Biochemist: The target is a response regulatory domain-containing protein from Rhizobiaceae, with the sequence: MTYKILIVEDQLLIALHIEDAVMALGHDVVGIAANSQDAMKYAQDCEIALVDVQLQDGITGPTIGAALAQSGATVLFMTANPDLLGEGVPGTLGVISKPIFDLELVGAIQFAADLRSGGDALAPERFKRFEN

The starting nanobody, numbered sequentially along the chain, is: EVQLVESGGGLVQAGGSLRLSCAASGFTVSSAAMTWYRQAPGKEREWVAAISASGRTHYADSVKGRFTISRDNSKNTVYLQMNSLKPEDTAVYYCNVLASLRGEPLGFYWGQGTQVTVSS

Modelled complex:
């Protein structure tokens, strides 16, 4: 399955690296957004969202993730500040902390895609799944 | 070991052109996203152009239409072609990569920079 994936990340080089991983796995990148306003433009079009907690407009990632999940996206967080998510964000999948190994990045994207396809899904070891 | 060596900077009159080179070792330029940044005296470092591993390019508004990022995989080198240069383009230009060394998580690697000076 090819999924429409949104990248919410304000560090350009990280966003481009994630974009390359998404495309190498055979998925489409619908956009790269660095703040809430830009991210929410994709709310009706994204199926998976990869979201950082701290963005250009502050600690808005959790609010963005919750809103995207409410619109039906599978949302996971990639952040240097996982503690800012507390016990989790309702409706979202979980978090993996930065810095990330390449295999973990690929594994997290595959995990989200496998869950949406209804198949067996294996999360990377450092992925913390939220209880929802 | 990841190393980035910038070259091609210099003094040029406004309206002129320069081509910067970023020679890479320790990774393959087609396998990683790379970015040109610049820093003018007394200012924060700002990005100007980026190329993804797949070859997609991105530009800051201030340089769009004047600068072109490209790469030559056979030379493992990324270029910044700078046309229609303005005094405001005066800065030290750095290339930057996000890459992983064997057994390490992703990290940022920077070159030493090359000075570009545009006289009016």
């Amino acid at each position: 399955m090819t999924y429409k994936i949104l990248i919410v990340e304000d560090q350009l080089l990280i966003a481009l690296h994630i974009e390359d991983a998404v495309m190498a796995l055979g998925h489409d990148v619908v956009g790269i957004a660095a703040n809430s306003q830009d991210a929410m433009k994709y709310a009706q079009d994204c199926e998976i969202a990869l979201v950082d907690v701290q963005l250009q407009d502050g600690i808005t990632g959790p609010t963005i993730g919750a809103a995207l999940a409410q619109s039906g996206a599978t949302v996971l967080f990639m952040t240097a500040n996982p503690d800012l998510l507390g016990e989790g964000v309702p409706g979202t999948l979980g978090v993996i902390s930065k810095p990330i190994f390449d295999l973990e990045l690929v594994g997290a994207i595959q995990f989200a895609a496998d869950l949406r396809s209804g198949g067996d899904a294996l999360a990377p070891e450092r992925f913390k799944r939220f209880e929802n | 070991e990841v190393q980035l060596v910038e070259s091609g900077g210099g003094l040029v009159q406004a309206g002129g052109s320069l081509r910067l080179s970023c020679a890479a070792s320790g990774f393959t330029v087609s396998s990683a996203a790379m970015t040109w940044y610049r820093q003018a005296p007394g200012k924060e470092r700002e990005w100007v152009a980026a190329i993804s591993a797949s070859g997609r390019t991105h530009y800051a508004d201030s340089v769009k239409g004047r600068f072109t990022i490209s790469r030559d995989n056979s030379k493992n080198t990324v270029y910044l072609q700078m046309n229609s240069l303005k005094p405001e383009d005066t800065a030290v230009y750095y290339c930057n990569v996000l890459a992983s060394l064997r057994g390490e998580p992703l990290g940022f690697y920077w070159g030493q920079g090359t000075q570009v000076t545009v006289s009016s």

Structural biologist: However plausible they look, all structures and binding effects here are computed, not measured.

Biochemist: Will Ala32→Ser, in CDR1, let the binder engage the target more strongly?

Structural biologist: No, the prediction is about as strongly. Neither residue makes a steady target contact, so the added hydroxyl has no obvious partner. Elsewhere, binder Leu106 loses contact with target Asp102. The starting design remains the parent, the best so far.

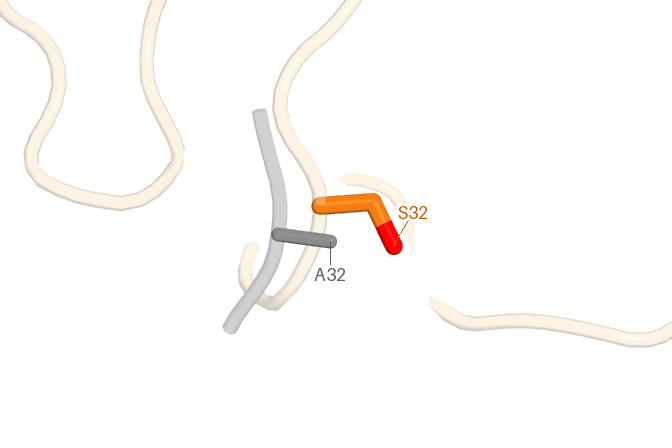
Ala32→Ser, with no target residue close enough to draw; close-ups show the old side chain in gray, the new in orange and target residues in blue. Each close-up shows one of several predicted models, with close polar atoms joined by dashes; some don't hold up in repeat predictions, and the text doesn't count them.

Biochemist: Leu106→Pro, in CDR3: keep or toss?

Structural biologist: Keep; predicted binding improves, and this variant becomes the parent. Leucine rests against target His17 and Asp102 and forms a backbone hydrogen bond with target Ile100. Proline, which has no backbone NH, retains only the His17 contact. The contacts don't explain the gain, though the ring may stiffen the loop in a useful shape.

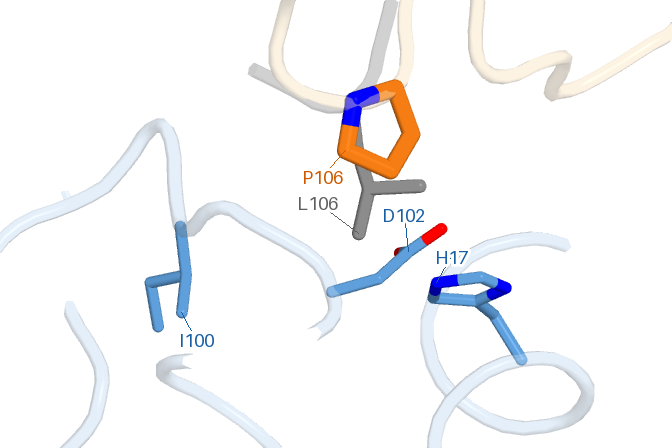
Leu106→Pro with target His17, Ile100 and Asp102.

Biochemist: What would you anticipate from Phe108→Leu, also in CDR3?

Structural biologist: A decline in predicted binding, so phenylalanine stays. Its ring covers target Leu13 and Ile14, whereas leucine reaches only Leu13, probably leaving this hydrophobic patch less well buried. Binder Ala33 also loses contact with target Leu16, and binder Ser100 loses its hydrogen bond to target Asp102.

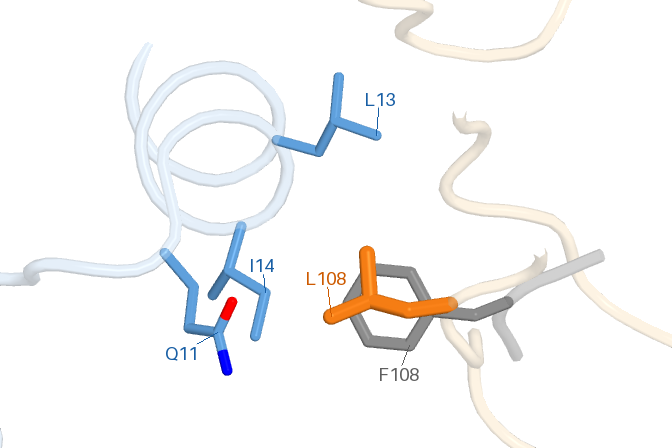
Phe108→Leu with target Gln11, Leu13 and Ile14.

Biochemist: Does Asn96→Asp, at the base of CDR3, weaken or strengthen the grip?

Structural biologist: It strengthens the modelled grip and joins Pro106 in the parent. Both side chains lie against target Leu13. They are nearly the same shape, and the new negative charge has no evident partner on the target, so the contacts leave the improvement unexplained.

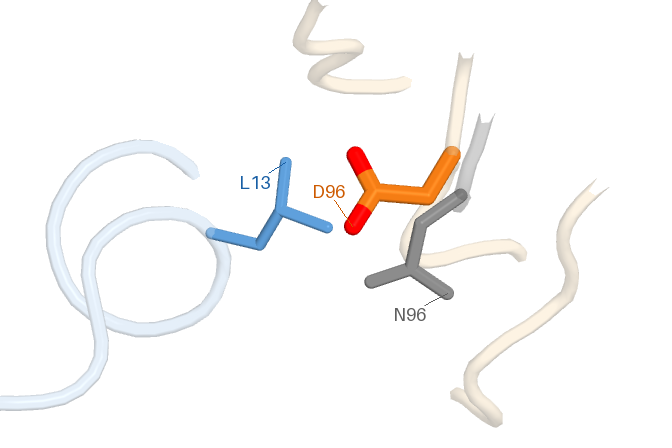
Asn96→Asp with target Leu13.

Biochemist: Will Ala53→Leu, in CDR2, make the binder hold more tightly?

Structural biologist: No, predicted binding is far weaker, and alanine stays. Position 53 keeps its backbone hydrogen bond to target Asp20, and leucine adds packing against that residue. But binder Ser54 loses both its backbone and side-chain hydrogen bonds to Asp20. A bulky, greasy group seems to crowd out the carboxylate's polar partners.

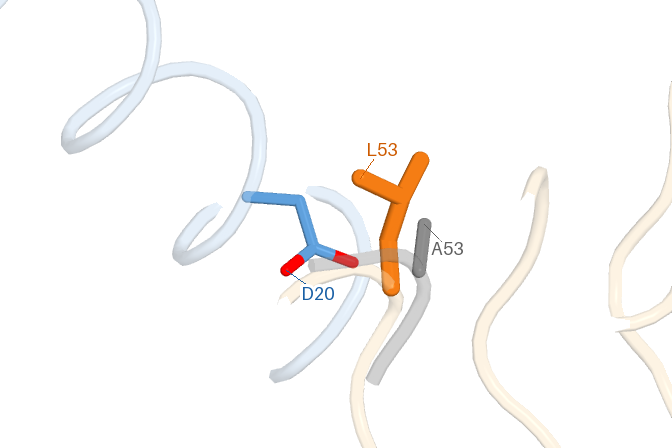
Ala53→Leu with target Asp20.

Biochemist: Leu98→Asn, in CDR3: keep or toss?

Structural biologist: Toss; computed binding worsens. Leucine spans target Leu13, Ile14 and His17, while the polar asparagine touches only Leu13 and probably suits this largely hydrophobic surface poorly. The binder also loses Ser100's hydrogen bond to target Asp102 and Pro106's contact with His17. A new hydrogen bond from binder His58 to target Glu19 doesn't make up the difference.

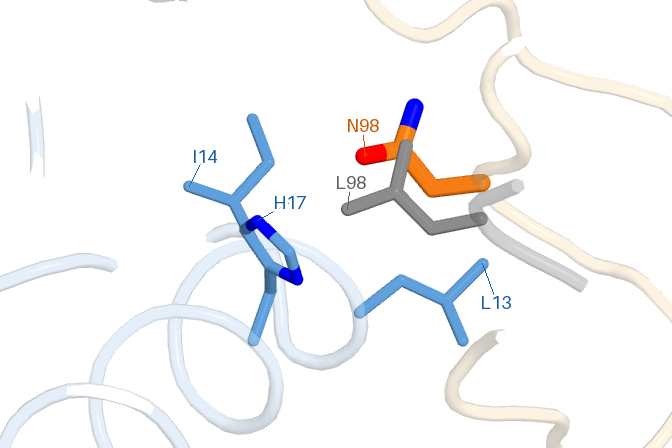
Leu98→Asn with target Leu13, Ile14 and His17.

Biochemist: What outcome would you expect from Ser54→Asn, in CDR2?

Structural biologist: Essentially no change in predicted binding, so the parent keeps serine. Both residues hydrogen-bond to target Asp20 through backbone and side chain. Either small polar donor apparently serves the carboxylate.

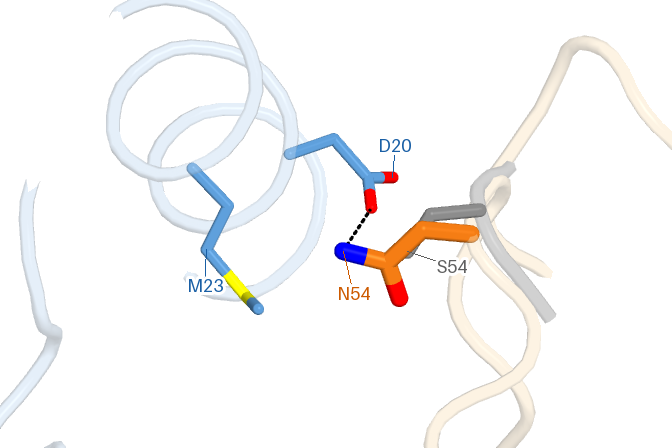
Ser54→Asn with target Asp20 and Met23.

Biochemist: Does Ser100→His, in CDR3, loosen or tighten the hold?

Structural biologist: It loosens it in the model, and serine stays. Serine hydrogen-bonds to target Asp102. Histidine gives that up to lean on target His17, while binder Pro106 loses its own His17 contact. The larger ring may displace a useful neighbor as well as sacrificing a polar bond.

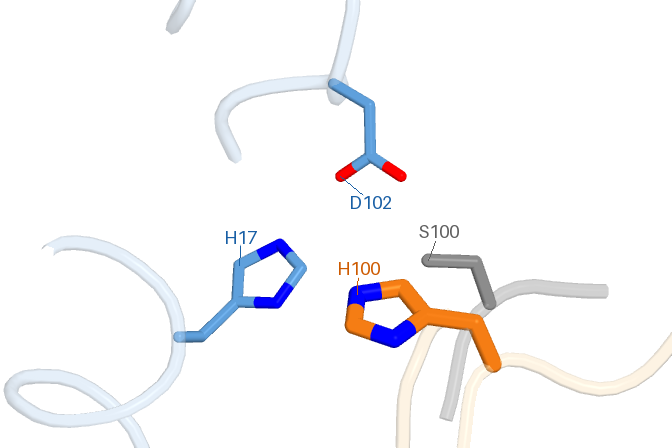
Ser100→His with target His17 and Asp102.

Biochemist: Will Ser52→Tyr, in CDR2, strengthen the engagement?

Structural biologist: No, the prediction is far worse, and the parent is unchanged. Serine hydrogen-bonds to target Asp20. With tyrosine, the binder cannot be placed reliably on the target, so its new contacts are unknown. The ring is plausibly too big for the space beside the target helix.

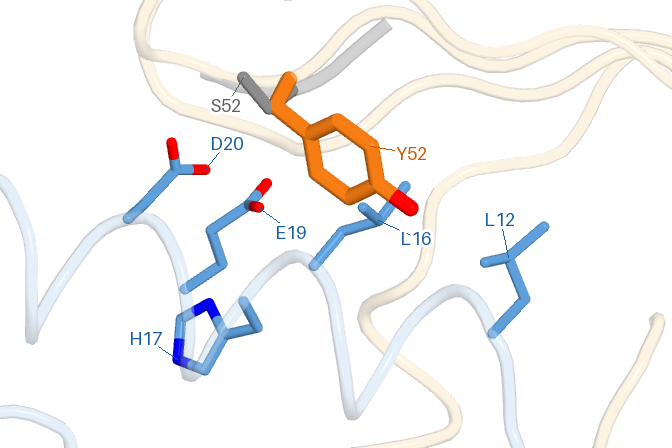
Ser52→Tyr, laid onto the parent's pose, with target Leu12, Leu16, His17, Glu19 and Asp20.

Biochemist: Gly103→Ala together with Pro106→Tyr, both in CDR3: keep or toss?

Structural biologist: Toss; the pair lowers predicted binding. Position 103 only grazes target Phe101 as either residue. Tyrosine keeps proline's contact with target His17 and adds Ile100, so the contacts don't account for the decline. Losing glycine's flexibility or proline's rigidity could alter the loop, but neither replacement can be blamed alone.

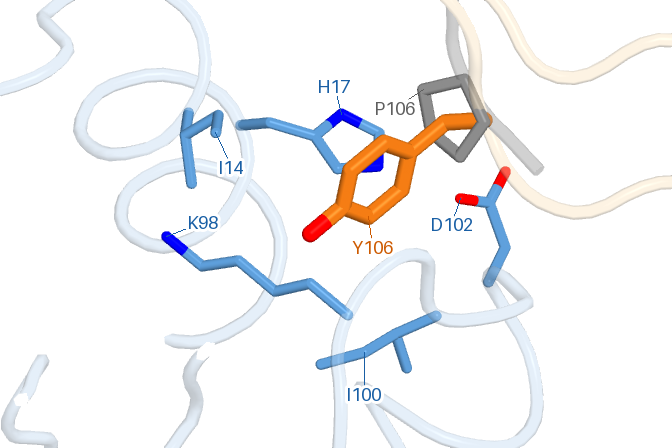
Pro106→Tyr with target Ile14, His17, Lys98, Ile100 and Asp102.

Biochemist: What would you anticipate from Leu98→Ile?

Structural biologist: A large decline in predicted binding, so leucine stays. Both isomers touch target Leu13, Ile14 and His17, but binder Ser54 loses a hydrogen bond to target Asp20. Isoleucine branches nearer the backbone and might shift how the binder sits. With asparagine also doing worse, this site seems to need leucine's shape as well as its hydrophobicity.

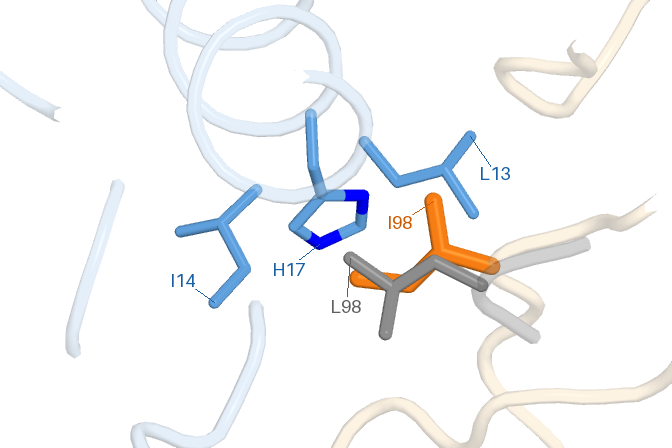
Leu98→Ile with target Leu13, Ile14 and His17.

Biochemist: Does Arg56→Leu, in CDR2, weaken or strengthen the grip?

Structural biologist: It is predicted to weaken it, and arginine stays. Arginine lies along target Glu19 and forms a salt bridge with it. Leucine touches target Met23 instead, and that hydrophobic contact appears to be a poor trade for the charge pair.

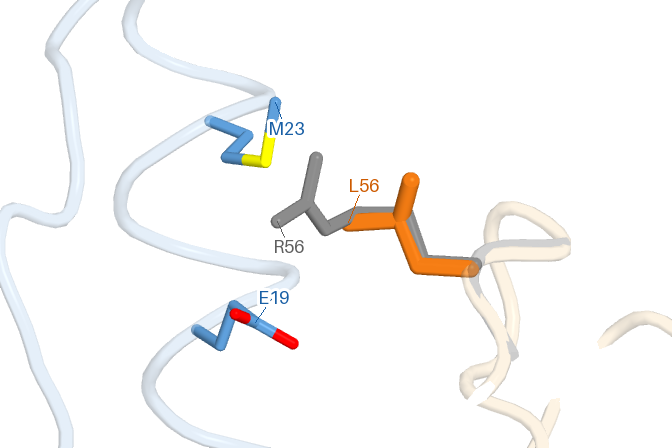
Arg56→Leu with target Glu19 and Met23.

Biochemist: Will Pro105→Val, in CDR3, let the binder engage more strongly?

Structural biologist: No, less strongly in the model, so proline stays. Both residues sit against Pro99 and Phe101 in a target loop. The contacts offer no explanation, but proline's constrained backbone may help hold CDR3 in place.

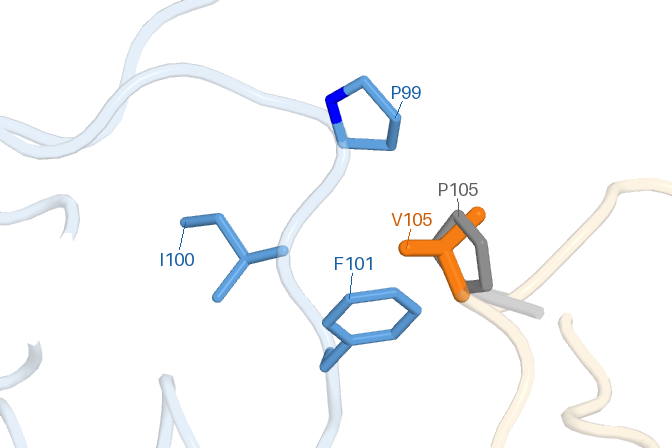
Pro105→Val with target Pro99, Ile100 and Phe101.

Biochemist: Phe108→Asp: keep or toss?

Structural biologist: Toss; predicted binding worsens. Where phenylalanine covers target Leu13 and Ile14, aspartate just brushes Leu13. A short, charged side chain is a poor match for these residues, and since leucine also falls short, reach probably matters too.

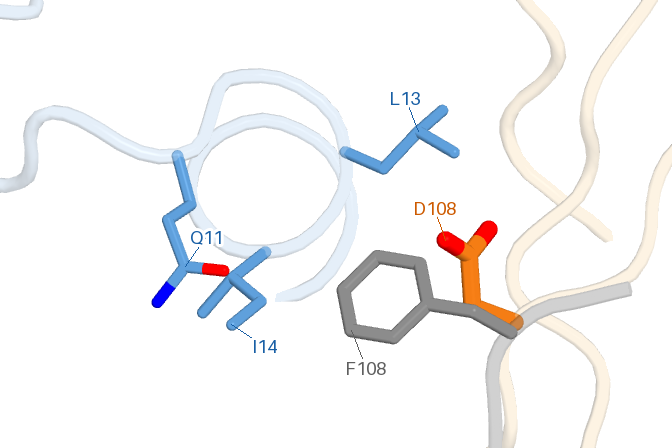
Phe108→Asp with target Gln11, Leu13 and Ile14.

Biochemist: What would you expect from Ala33→Pro in CDR1, together with His58→Tyr in CDR2?

Structural biologist: An improvement in predicted binding, and both are carried forward. Alanine touches only target Leu16, while proline reaches Leu13, Leu16 and His17. Tyrosine preserves histidine's contact with Leu16 and adds a hydrogen bond to target Glu19. Fuller packing and the added bond could each help, but they arrive together, so the credit can't be divided.

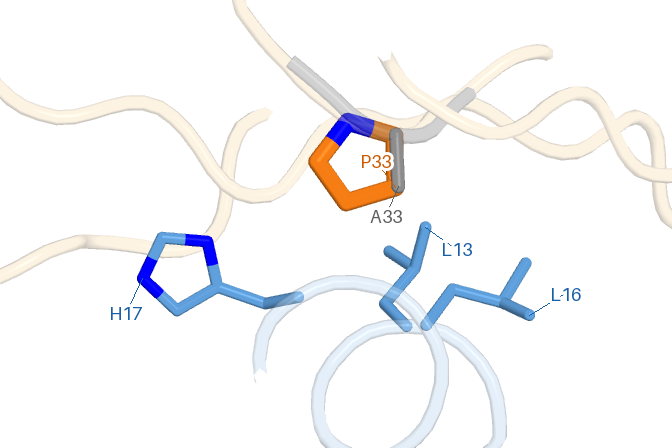
Ala33→Pro with target Leu13, Leu16 and His17.

Biochemist: Which design is best overall?

Structural biologist: That last variant, which combines Ala33→Pro, His58→Tyr, Asn96→Asp and Leu106→Pro. Its predicted binding is far better than the starting design's, and its interface is modelled with confidence. Its sequence is: EVQLVESGGGLVQAGGSLRLSCAASGFTVSSAPMTWYRQAPGKEREWVAAISASGRTYYADSVKGRFTISRDNSKNTVYLQMNSLKPEDTAVYYCDVLASLRGEPPGFYWGQGTQVTVSS

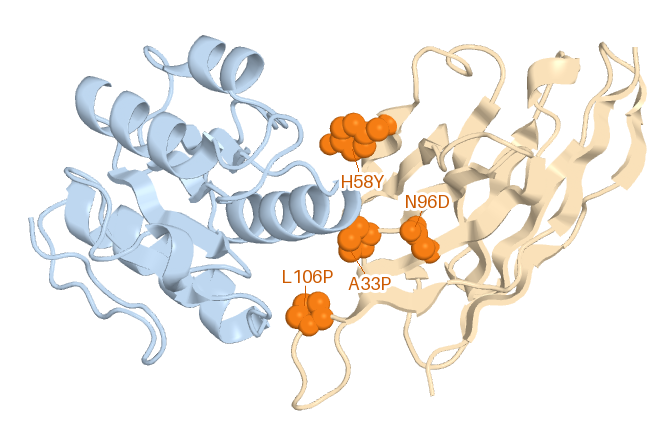
The final complex, with the target in pale blue, the binder in pale orange and side chains that differ from the start as orange spheres.

Biochemist: What does this target want from a binder?

Structural biologist: The predictions favor well-fitted cover for the helical surface formed by target Leu12, Leu13, Ile14, Leu16 and His17. The binder supplies it through Leu98 and the large ring of Phe108, along with Pro33, Tyr58, and Trp47 from the framework. Binder Thr35 and Asp96 also touch Leu13, with aspartate preferred to asparagine at 96. Prolines suit CDR3, with Pro105 against target Pro99 and Phe101, and Pro106 against His17.

The target's acidic residues call for polar partners. Glu19 takes the positive charge of binder Arg56 and a hydrogen bond from Tyr58, and Asp102 takes the hydroxyl of binder Ser100. Asp20 favors a compact CDR2, with serine at 52, alanine at 53, and serine or asparagine at 54.

The predictions argue against bulk at binder positions 52, 53 and 100, smaller side chains at 108, and giving up the charge at 56. They also warn against trusting a replacement because it touches the same residues, since isoleucine at 98 and valine at 105 both do so and still fare worse.